User: Here is a target, the putative inosine-5'-monophosphate dehydrogenase from Halanaerobium: MKVKEIMTKDPITIDIKSDVKEATRLLSYHNIGRLLVVKDKKLIGIVTDGDLMIEHERETPIKDFMSENLILINKNQTIKEAAQIMAEHQISGLPVVNDKKNLVGIITVEDIIYRYLAKK

And here is the starting nanobody: QVQLVETGGGLVQAGGSLRLSCVASGGTSSIDVVGWFRQAPGKERDFVAGINLGTGRTYYQDSVKGRFTISRDNAKNTVYLQMNSLKPEDTAVYYCKAFVPTGGAWGPSIVVWGRGTLVTVSS

The predicted pose of the binder on its target:
């Protein structure tokens, strides 16, 4: 079974041109701790609520502090490969991209448990 | 589950130096960001310095810039605050704070505080 079959398709994103103010708003509004940074639909980075605790100027561009060393998976890879990457890096969620590196979803441990393992 | 312990506080003369340590235990590989805060008597906890453990990006409150240095030793699960040129106004209880991202739901990070260590700077 492939990642695209169980992934969440509408991940919350923020554009690379945004700032701390907009990132804080999105994290709070959606009650999440991570935002996927995109440029023209391509996944380029991630920002976290931890980052925003220490970034105290509201107009600081997110590109100045975002993480660019992303751990991600292609939508056509297997659920086993997703689980292996999560275990290897001790992480519970992966951005999902297509062959053009456009962001198409996220896959989480919860997706694997509830949509793959527990499926009847 | 993650626990933080600060050490290195004490009494020091103005102009002196101290090095604080924040030692993390219990599930530490997922810690994303660590910050140092301080609370002077009758004041709220104020941010002092922070570090992103993944990128190495550091941040300093203006009042400590050039005097304090935050650093990490990921192998020892320890974050340090080197405090130089200490002033009486640096007197406070110093706390470390960790953000632990929740993985499964991408929800808000779990926040963990240490117990604090007292720094007293005498003139």
């Amino acid at each position: 079974m492939k990642v695209k079959e169980i992934m969440t398709k509408d991940p919350i994103t923020i554009d690379i041109k945004s700032d701390v103010k907009e990132a804080t708003r999105l994290l709070s509004y959606h009650n999440i701790g991570r935002l996927l940074v995109v440029k023209d639909k391509k996944l380029i980075g991630i920002v976290t609520d931890g980052d925003l605790m220490i970034e105290h100027e509201r107009e600081t561009p997110i590109k100045d502090f975002m993480s660019e060393n992303l751990i991600l998976i292609n939508k056509n890879q297997t659920i086993k490969e997703a689980a292996q990457i999560m275990a290897e890096h001790q992480i519970s969620g992966l951005p999902v991209v297509n062959d053009k590196k456009n962001l198409v979803g996220i896959i989480t441990v919860e997706d694997i448990i509830y949509r793959y393992l527990a499926k009847k | 589950q993650v626990q933080l312990v600060e050490t290195g506080g004490g009494l020091v003369q103005a102009g002196g130096s101290l090095r604080l340590s924040c030692v993390a235990s219990g599930g530490t590989s997922s810690i994303d960001v660590v910050g140092w805060f301080r609370q002077a008597p009758g004041k709220e906890r104020d941010f002092v310095a922070g570090i992103n453990l993944g990128t190495g990006r550091t941040y300093y409150q203006d009042s400590v810039k050039g005097r304090f240095t935050i650093s990490r030793d990921n192998a020892k699960n320890t974050v340090y605050l080197q405090m130089n040129s200490l002033k009486p106004e640096d007197t406070a209880v110093y706390y470390c704070k960790a953000f632990v991202p929740t993985g499964g739901a991408w929800g808000p990070s779990i926040v963990v505080w240490g117990r604090g260590t007292l720094v007293t700077v005498s003139s």

How does it sit on the target?

Reply: With each chain numbered sequentially, the binder's CDR3 rests Trp106 against a largely nonpolar target patch and hydrogen-bonds to target Gly33, Arg34 and Asp49. Binder Val33, Phe37, Phe47, Tyr59 and Phe99 gather around the target helix bearing Met53 and Ile54, while CDR1 and CDR2 add polar contacts. Every structure and binding outcome here is computed rather than measured.

User: In CDR3, Gly103 grazes the target around Ser92, and Gly107 shares a backbone hydrogen bond with target Gly33. Would G103F+G107P hurt binding?

Reply: Yes, it's predicted to hurt, and no reliable pose emerges. Proline lacks an amide hydrogen and restricts the backbone, so it may disrupt the Gly33 pairing, though this trial cannot separate the substitutions.

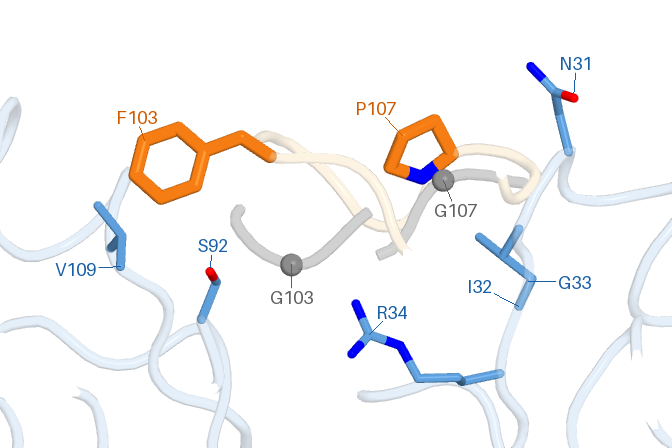
G103F+G107P laid onto the earlier pose near target Gly33 and Ser92, with old side chains gray, new ones orange and target residues blue. Each close-up shows one of several predicted models, with close polar atoms joined by dashes; a bond that most other predictions lack is treated as absent in the text.

User: Binder Gly104 skims target Ser92, Thr108 and Glu110. Binder Trp106 bonds to target Gly33 and lies against Arg34, Leu36, Gly93, Pro95 and Ile106. Does G104R+W106F enhance binding?

Reply: Yes, predicted binding improves, making this the current lead. Phe106 keeps the backbone bond and meets target Arg34, Gly93, Ile106 and Thr108, while Arg104 makes little contact. Binder Gly103 and Ala105 gain backbone hydrogen bonds to target Ser92, so the loop may settle better, through either substitution or both.

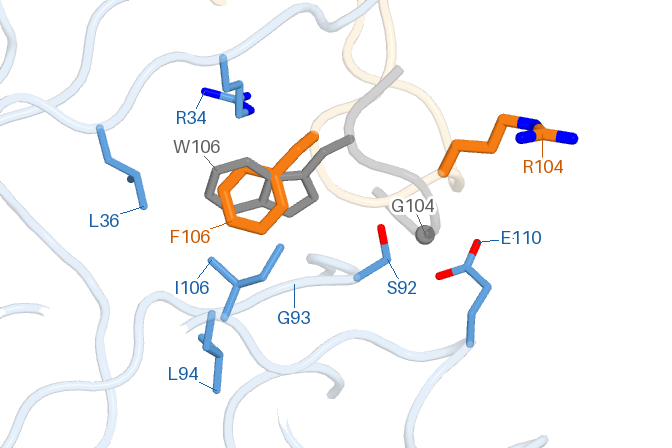
G104R+W106F with target Arg34, Ser92, Ile106 and Glu110.

User: Val34 in CDR1 brushes target Met53, and Ser109 in CDR3 hydrogen-bonds to target Asp49 through backbone and side chain. V34H+S109N: keep or toss?

Reply: Toss; modelled binding worsens sharply. Asn109 retains the bonds and His34 still only brushes Met53, so the contacts don't explain the loss.

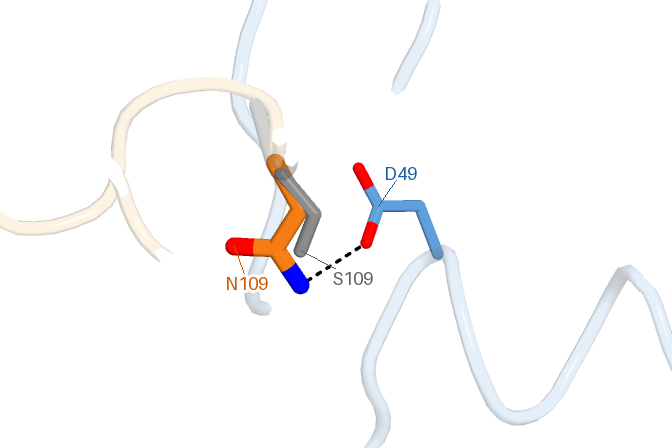
S109N beside target Asp49.

User: Thr102 in CDR3 now only grazes target Ser92. What does T102S do to binding?

Reply: It's predicted to strengthen binding, and it joins the current lead. Ser102 has no lasting target contact, and binder Ala105 loses its bond to Ser92. The contacts offer no explanation, though removing threonine's branch might relax the loop.

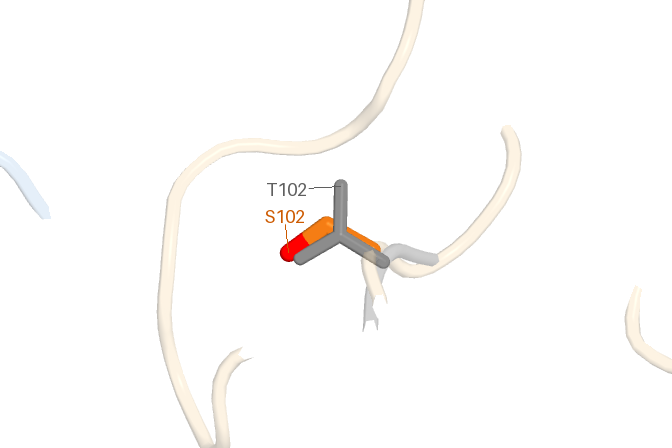
T102S, with no target residue close enough to draw.

User: Asp32 in CDR1 hydrogen-bonds to target Thr48, near the like charge of target Asp51. True or false: D32E would boost affinity.

Reply: False; predicted affinity stays level, so Asp32 remains. The longer glutamate forms a salt bridge with target Arg34 but gives up Thr48, apparently an even trade.

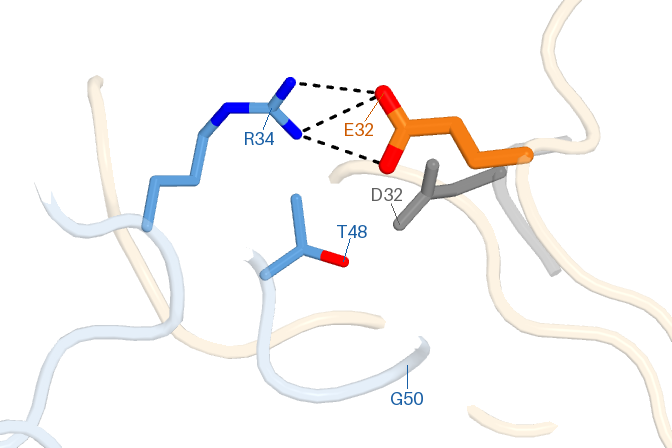
D32E with target Arg34, Thr48 and Gly50.

User: Gly35 in CDR1 lightly touches target Met53, binder Arg104 has no stable partner, and binder Phe106 contacts target Gly33, Arg34, Gly93 and Ile106. Say whether G35K+R104Q+F106V raises binding.

Reply: It doesn't; computed binding falls steeply, with no dependable pose. Valine may be too small to replace the aromatic ring, and lysine may crowd Met53, but neither effect is isolated.

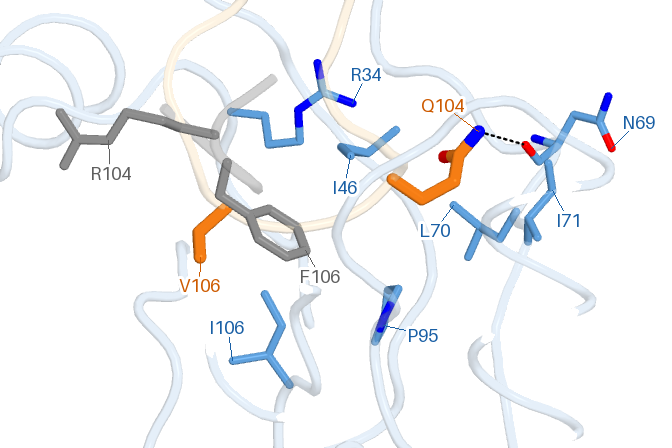
R104Q+F106V with target Arg34, Ile46, Pro95 and Ile106.

User: The binder's Gly50 in CDR2 skims target Ile54, and its Phe99 in CDR3 leans on target Asp49, Gly50 and Met53. Would G50L+F99Y hurt binding?

Reply: Yes, it's predicted to hurt badly. Tyr99 keeps those contacts, and Leu50 presses against target Met53 and Ile54. Binder Lys97 replaces Phe47 against Met53, and binder Arg57 loses its salt bridge to target Glu55. The added bulk may disturb an already snug fit.

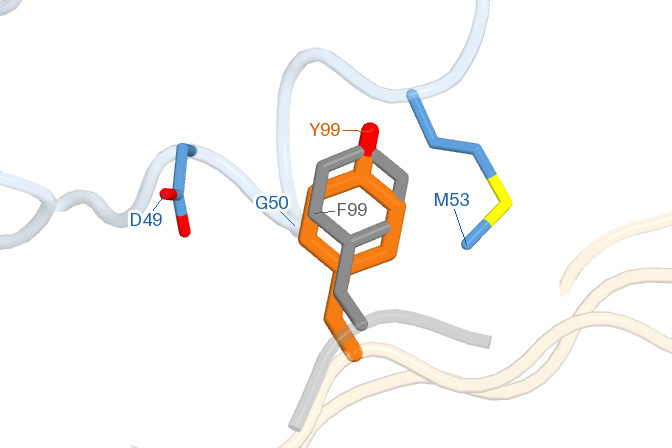
F99Y against target Asp49, Gly50 and Met53.

User: Pro101 in CDR3 just reaches target Arg34. Does P101R enhance binding?

Reply: No, predicted binding is about the same, so the current lead stands. Arg101 sits near the positive charge of target Arg34, which probably offers it no benefit.

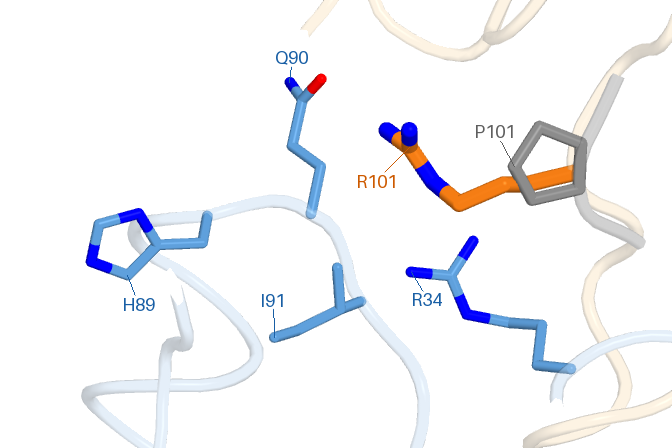
P101R among target Arg34, His89, Gln90 and Ile91.

User: Val111 in CDR3 makes no consistent target contact. V111P: keep or toss?

Reply: Either; expected binding is unaffected, and Val111 stays. Proline finds no partner either. Binder Val33 and Lys97 gain contact with target Met53 as Phe47 loses it, while binder Asn52 and Thr55 release target Asp51 and Ser67. These shifts may cancel out.

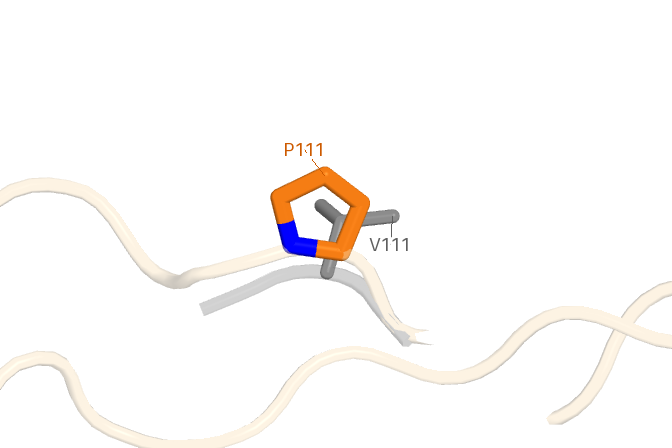
V111P, with no target residue within drawing distance.

User: Binder Asn52 hydrogen-bonds to target Asp51, binder Phe99 covers the Met53 helix, and binder Ala105 rests on target Ser92 and Thr108. What does N52L+F99R+A105N do to binding?

Reply: It greatly weakens predicted binding, leaving no trustworthy pose. Leucine cannot make asparagine's side-chain bond, arginine puts charge where a ring sat, and Asn105 needs more room than alanine. Any of these could contribute.

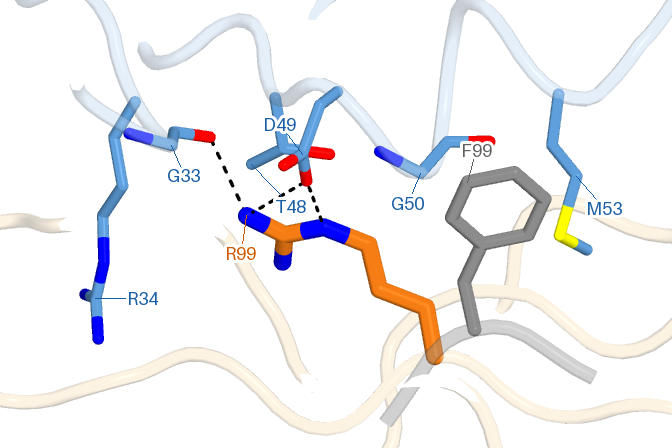
F99R with target Arg34, Asp49, Gly50 and Met53.

User: Binder Ser102 and Arg104 lack steady partners, while Ser109 holds target Asp49. True or false: S102A+R104L+S109P would boost affinity.

Reply: False; predicted affinity drops far, and the pose is uncertain. Pro109 is the likeliest culprit, lacking both the hydroxyl and the amide hydrogen that suit Asp49, though the other substitutions may share the blame.

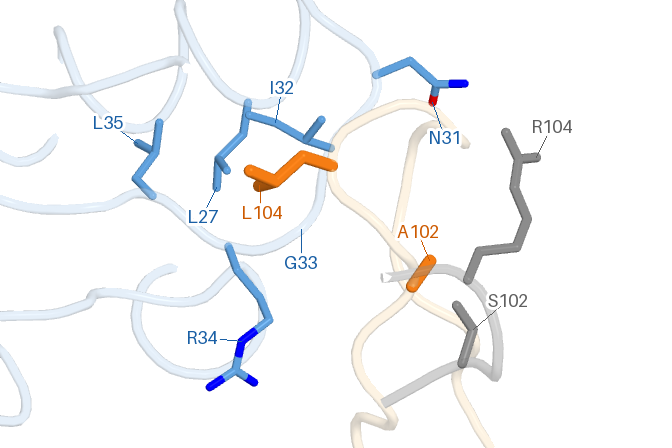
S102A+R104L laid onto the earlier pose near target Asn31, Ile32 and Arg34.

User: Lys97, at the base of CDR3, grazes target Met53. Say whether K97Y raises binding.

Reply: It doesn't; it lowers modelled binding a great deal. Tyr97 settles against Met53, and binder Phe47 loses its contact there. The new ring probably crowds the framework's fit around that methionine.

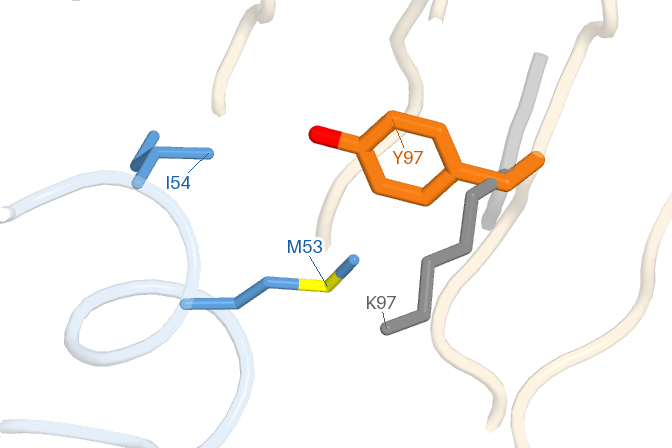
K97Y beside target Met53 and Ile54.

User: Binder Gly103 hydrogen-bonds through its backbone to target Ser92. Would G103F alone hurt binding?

Reply: No, no real effect is predicted, and Gly103 stays. Phe103 keeps the bond, which needs no particular side chain. That points toward proline as the problem in G103F+G107P, although the surrounding loop now differs.

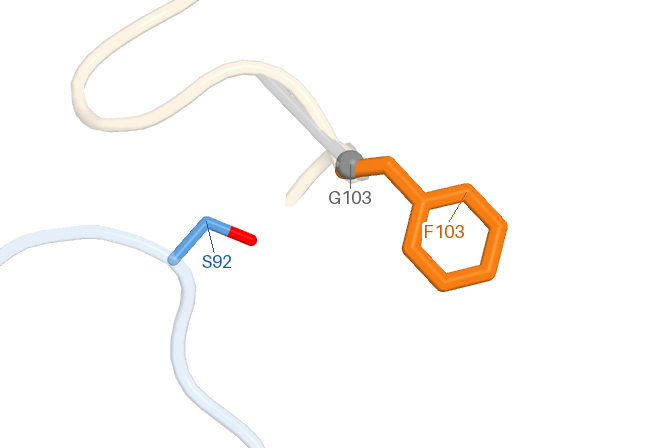
G103F beside target Ser92.

User: Binder Gly107 pairs its backbone with target Gly33. Does G107Y enhance binding?

Reply: No, it reduces predicted binding. Tyr107 loses that bond and only skims target Ile32 and Gly33, while binder Phe106 slips off target Gly93. New contacts elsewhere, including a salt bridge from binder Arg104 to target Glu110, don't compensate. Glycine likely allows a close backbone approach that tyrosine and proline hinder.

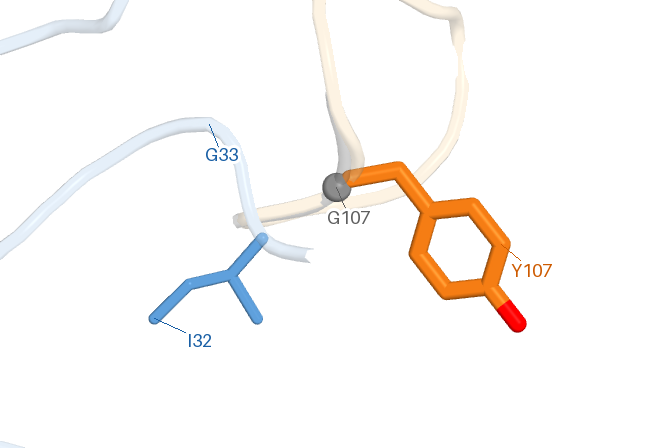
G107Y near target Ile32 and Gly33.

User: Binder Phe99 covers the Met53 helix, Phe106 sits by target Gly93 and Ile106, and Pro108 rests on target Asn31 and Ile32. F99L+F106Y+P108A: keep or toss?

Reply: Toss; computed binding worsens. Leu99 loses target Gly50, Tyr106 trades target Ile106 for Leu36, and Ala108 loses target Asn31. CDR2 also lets go of target Asp51 and Ser67. Looser packing is a plausible cause, with no single substitution implicated.

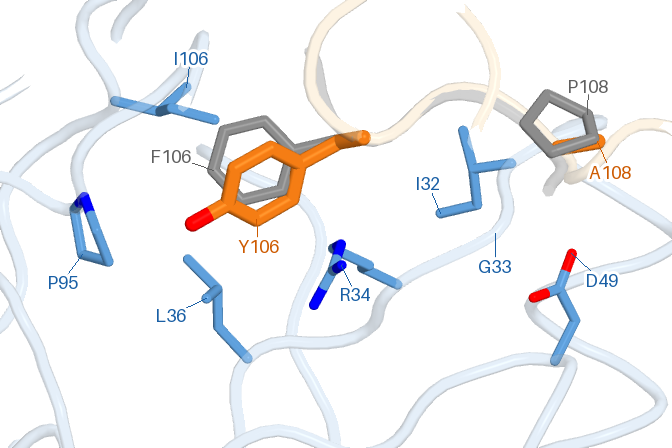
F106Y+P108A with target Ile32, Arg34, Leu36 and Ile106.

User: Val33 in CDR1 touches target Gly50 and Ile54, Thr55 in CDR2 lies against target Ser67, and binder Pro101 brushes target Arg34. What does V33A+T55N+P101R do to binding?

Reply: It strengthens predicted binding and becomes the current lead. Ala33 keeps only target Gly50, Asn55 hydrogen-bonds to Ser67, and Arg101 bonds to the backbone of target Gln90 while lying along Ile91. The new bonds may outweigh binder Arg57's lost salt bridge with target Glu55. P101R alone is neutral, so the gain seems to need at least one of the other substitutions.

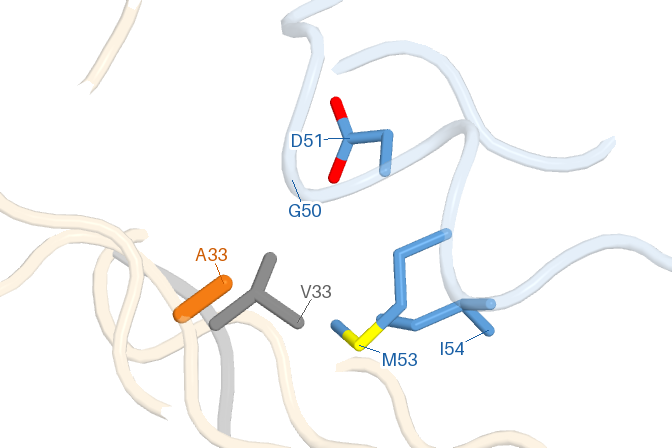
V33A with target Gly50, Asp51, Met53 and Ile54.

User: Which design is best overall?

Reply: The one carrying V33A+T55N+P101R+T102S+G104R+W106F, which has a confidently modelled interface and is predicted to bind far better than the start: QVQLVETGGGLVQAGGSLRLSCVASGGTSSIDAVGWFRQAPGKERDFVAGINLGNGRTYYQDSVKGRFTISRDNAKNTVYLQMNSLKPEDTAVYYCKAFVRSGRAFGPSIVVWGRGTLVTVSS

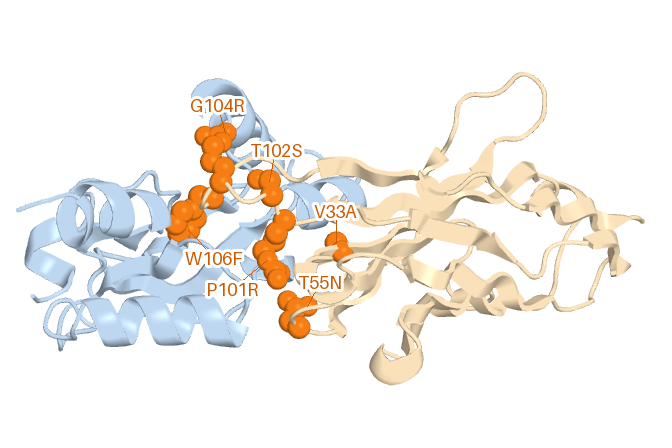
The whole final complex, target pale blue and binder pale orange, with side chains that differ from the start as orange spheres.

User: What does this target want from a binder?

Reply: The predictions favor a CDR3 whose backbone pairs with target Gly33, using an aromatic residue at 106, phenylalanine in the best design, and glycine at 107. Next to them, Pro108 suits target Asn31 and Ile32, and Ser109 supplies hydrogen bonds to target Asp49.

They also favor aromatic cover of the target's Met53 and Ile54 by binder Phe37, Phe47, Tyr59 and Phe99, bordered by polar side chains: Asn52, Asn55 and Arg101 reaching target Asp51, Ser67 and Gln90. Serine is preferred to threonine at binder position 102, while 32, 103 and 111 tolerate the substitutions tried.

They disfavor a bulky ring at binder position 97 or 107. Larger residues at 34, 35 and 50, proline at 107 or 109, and loss of the ring at 99 or 106 also look worth avoiding, though that evidence comes only from combined substitutions.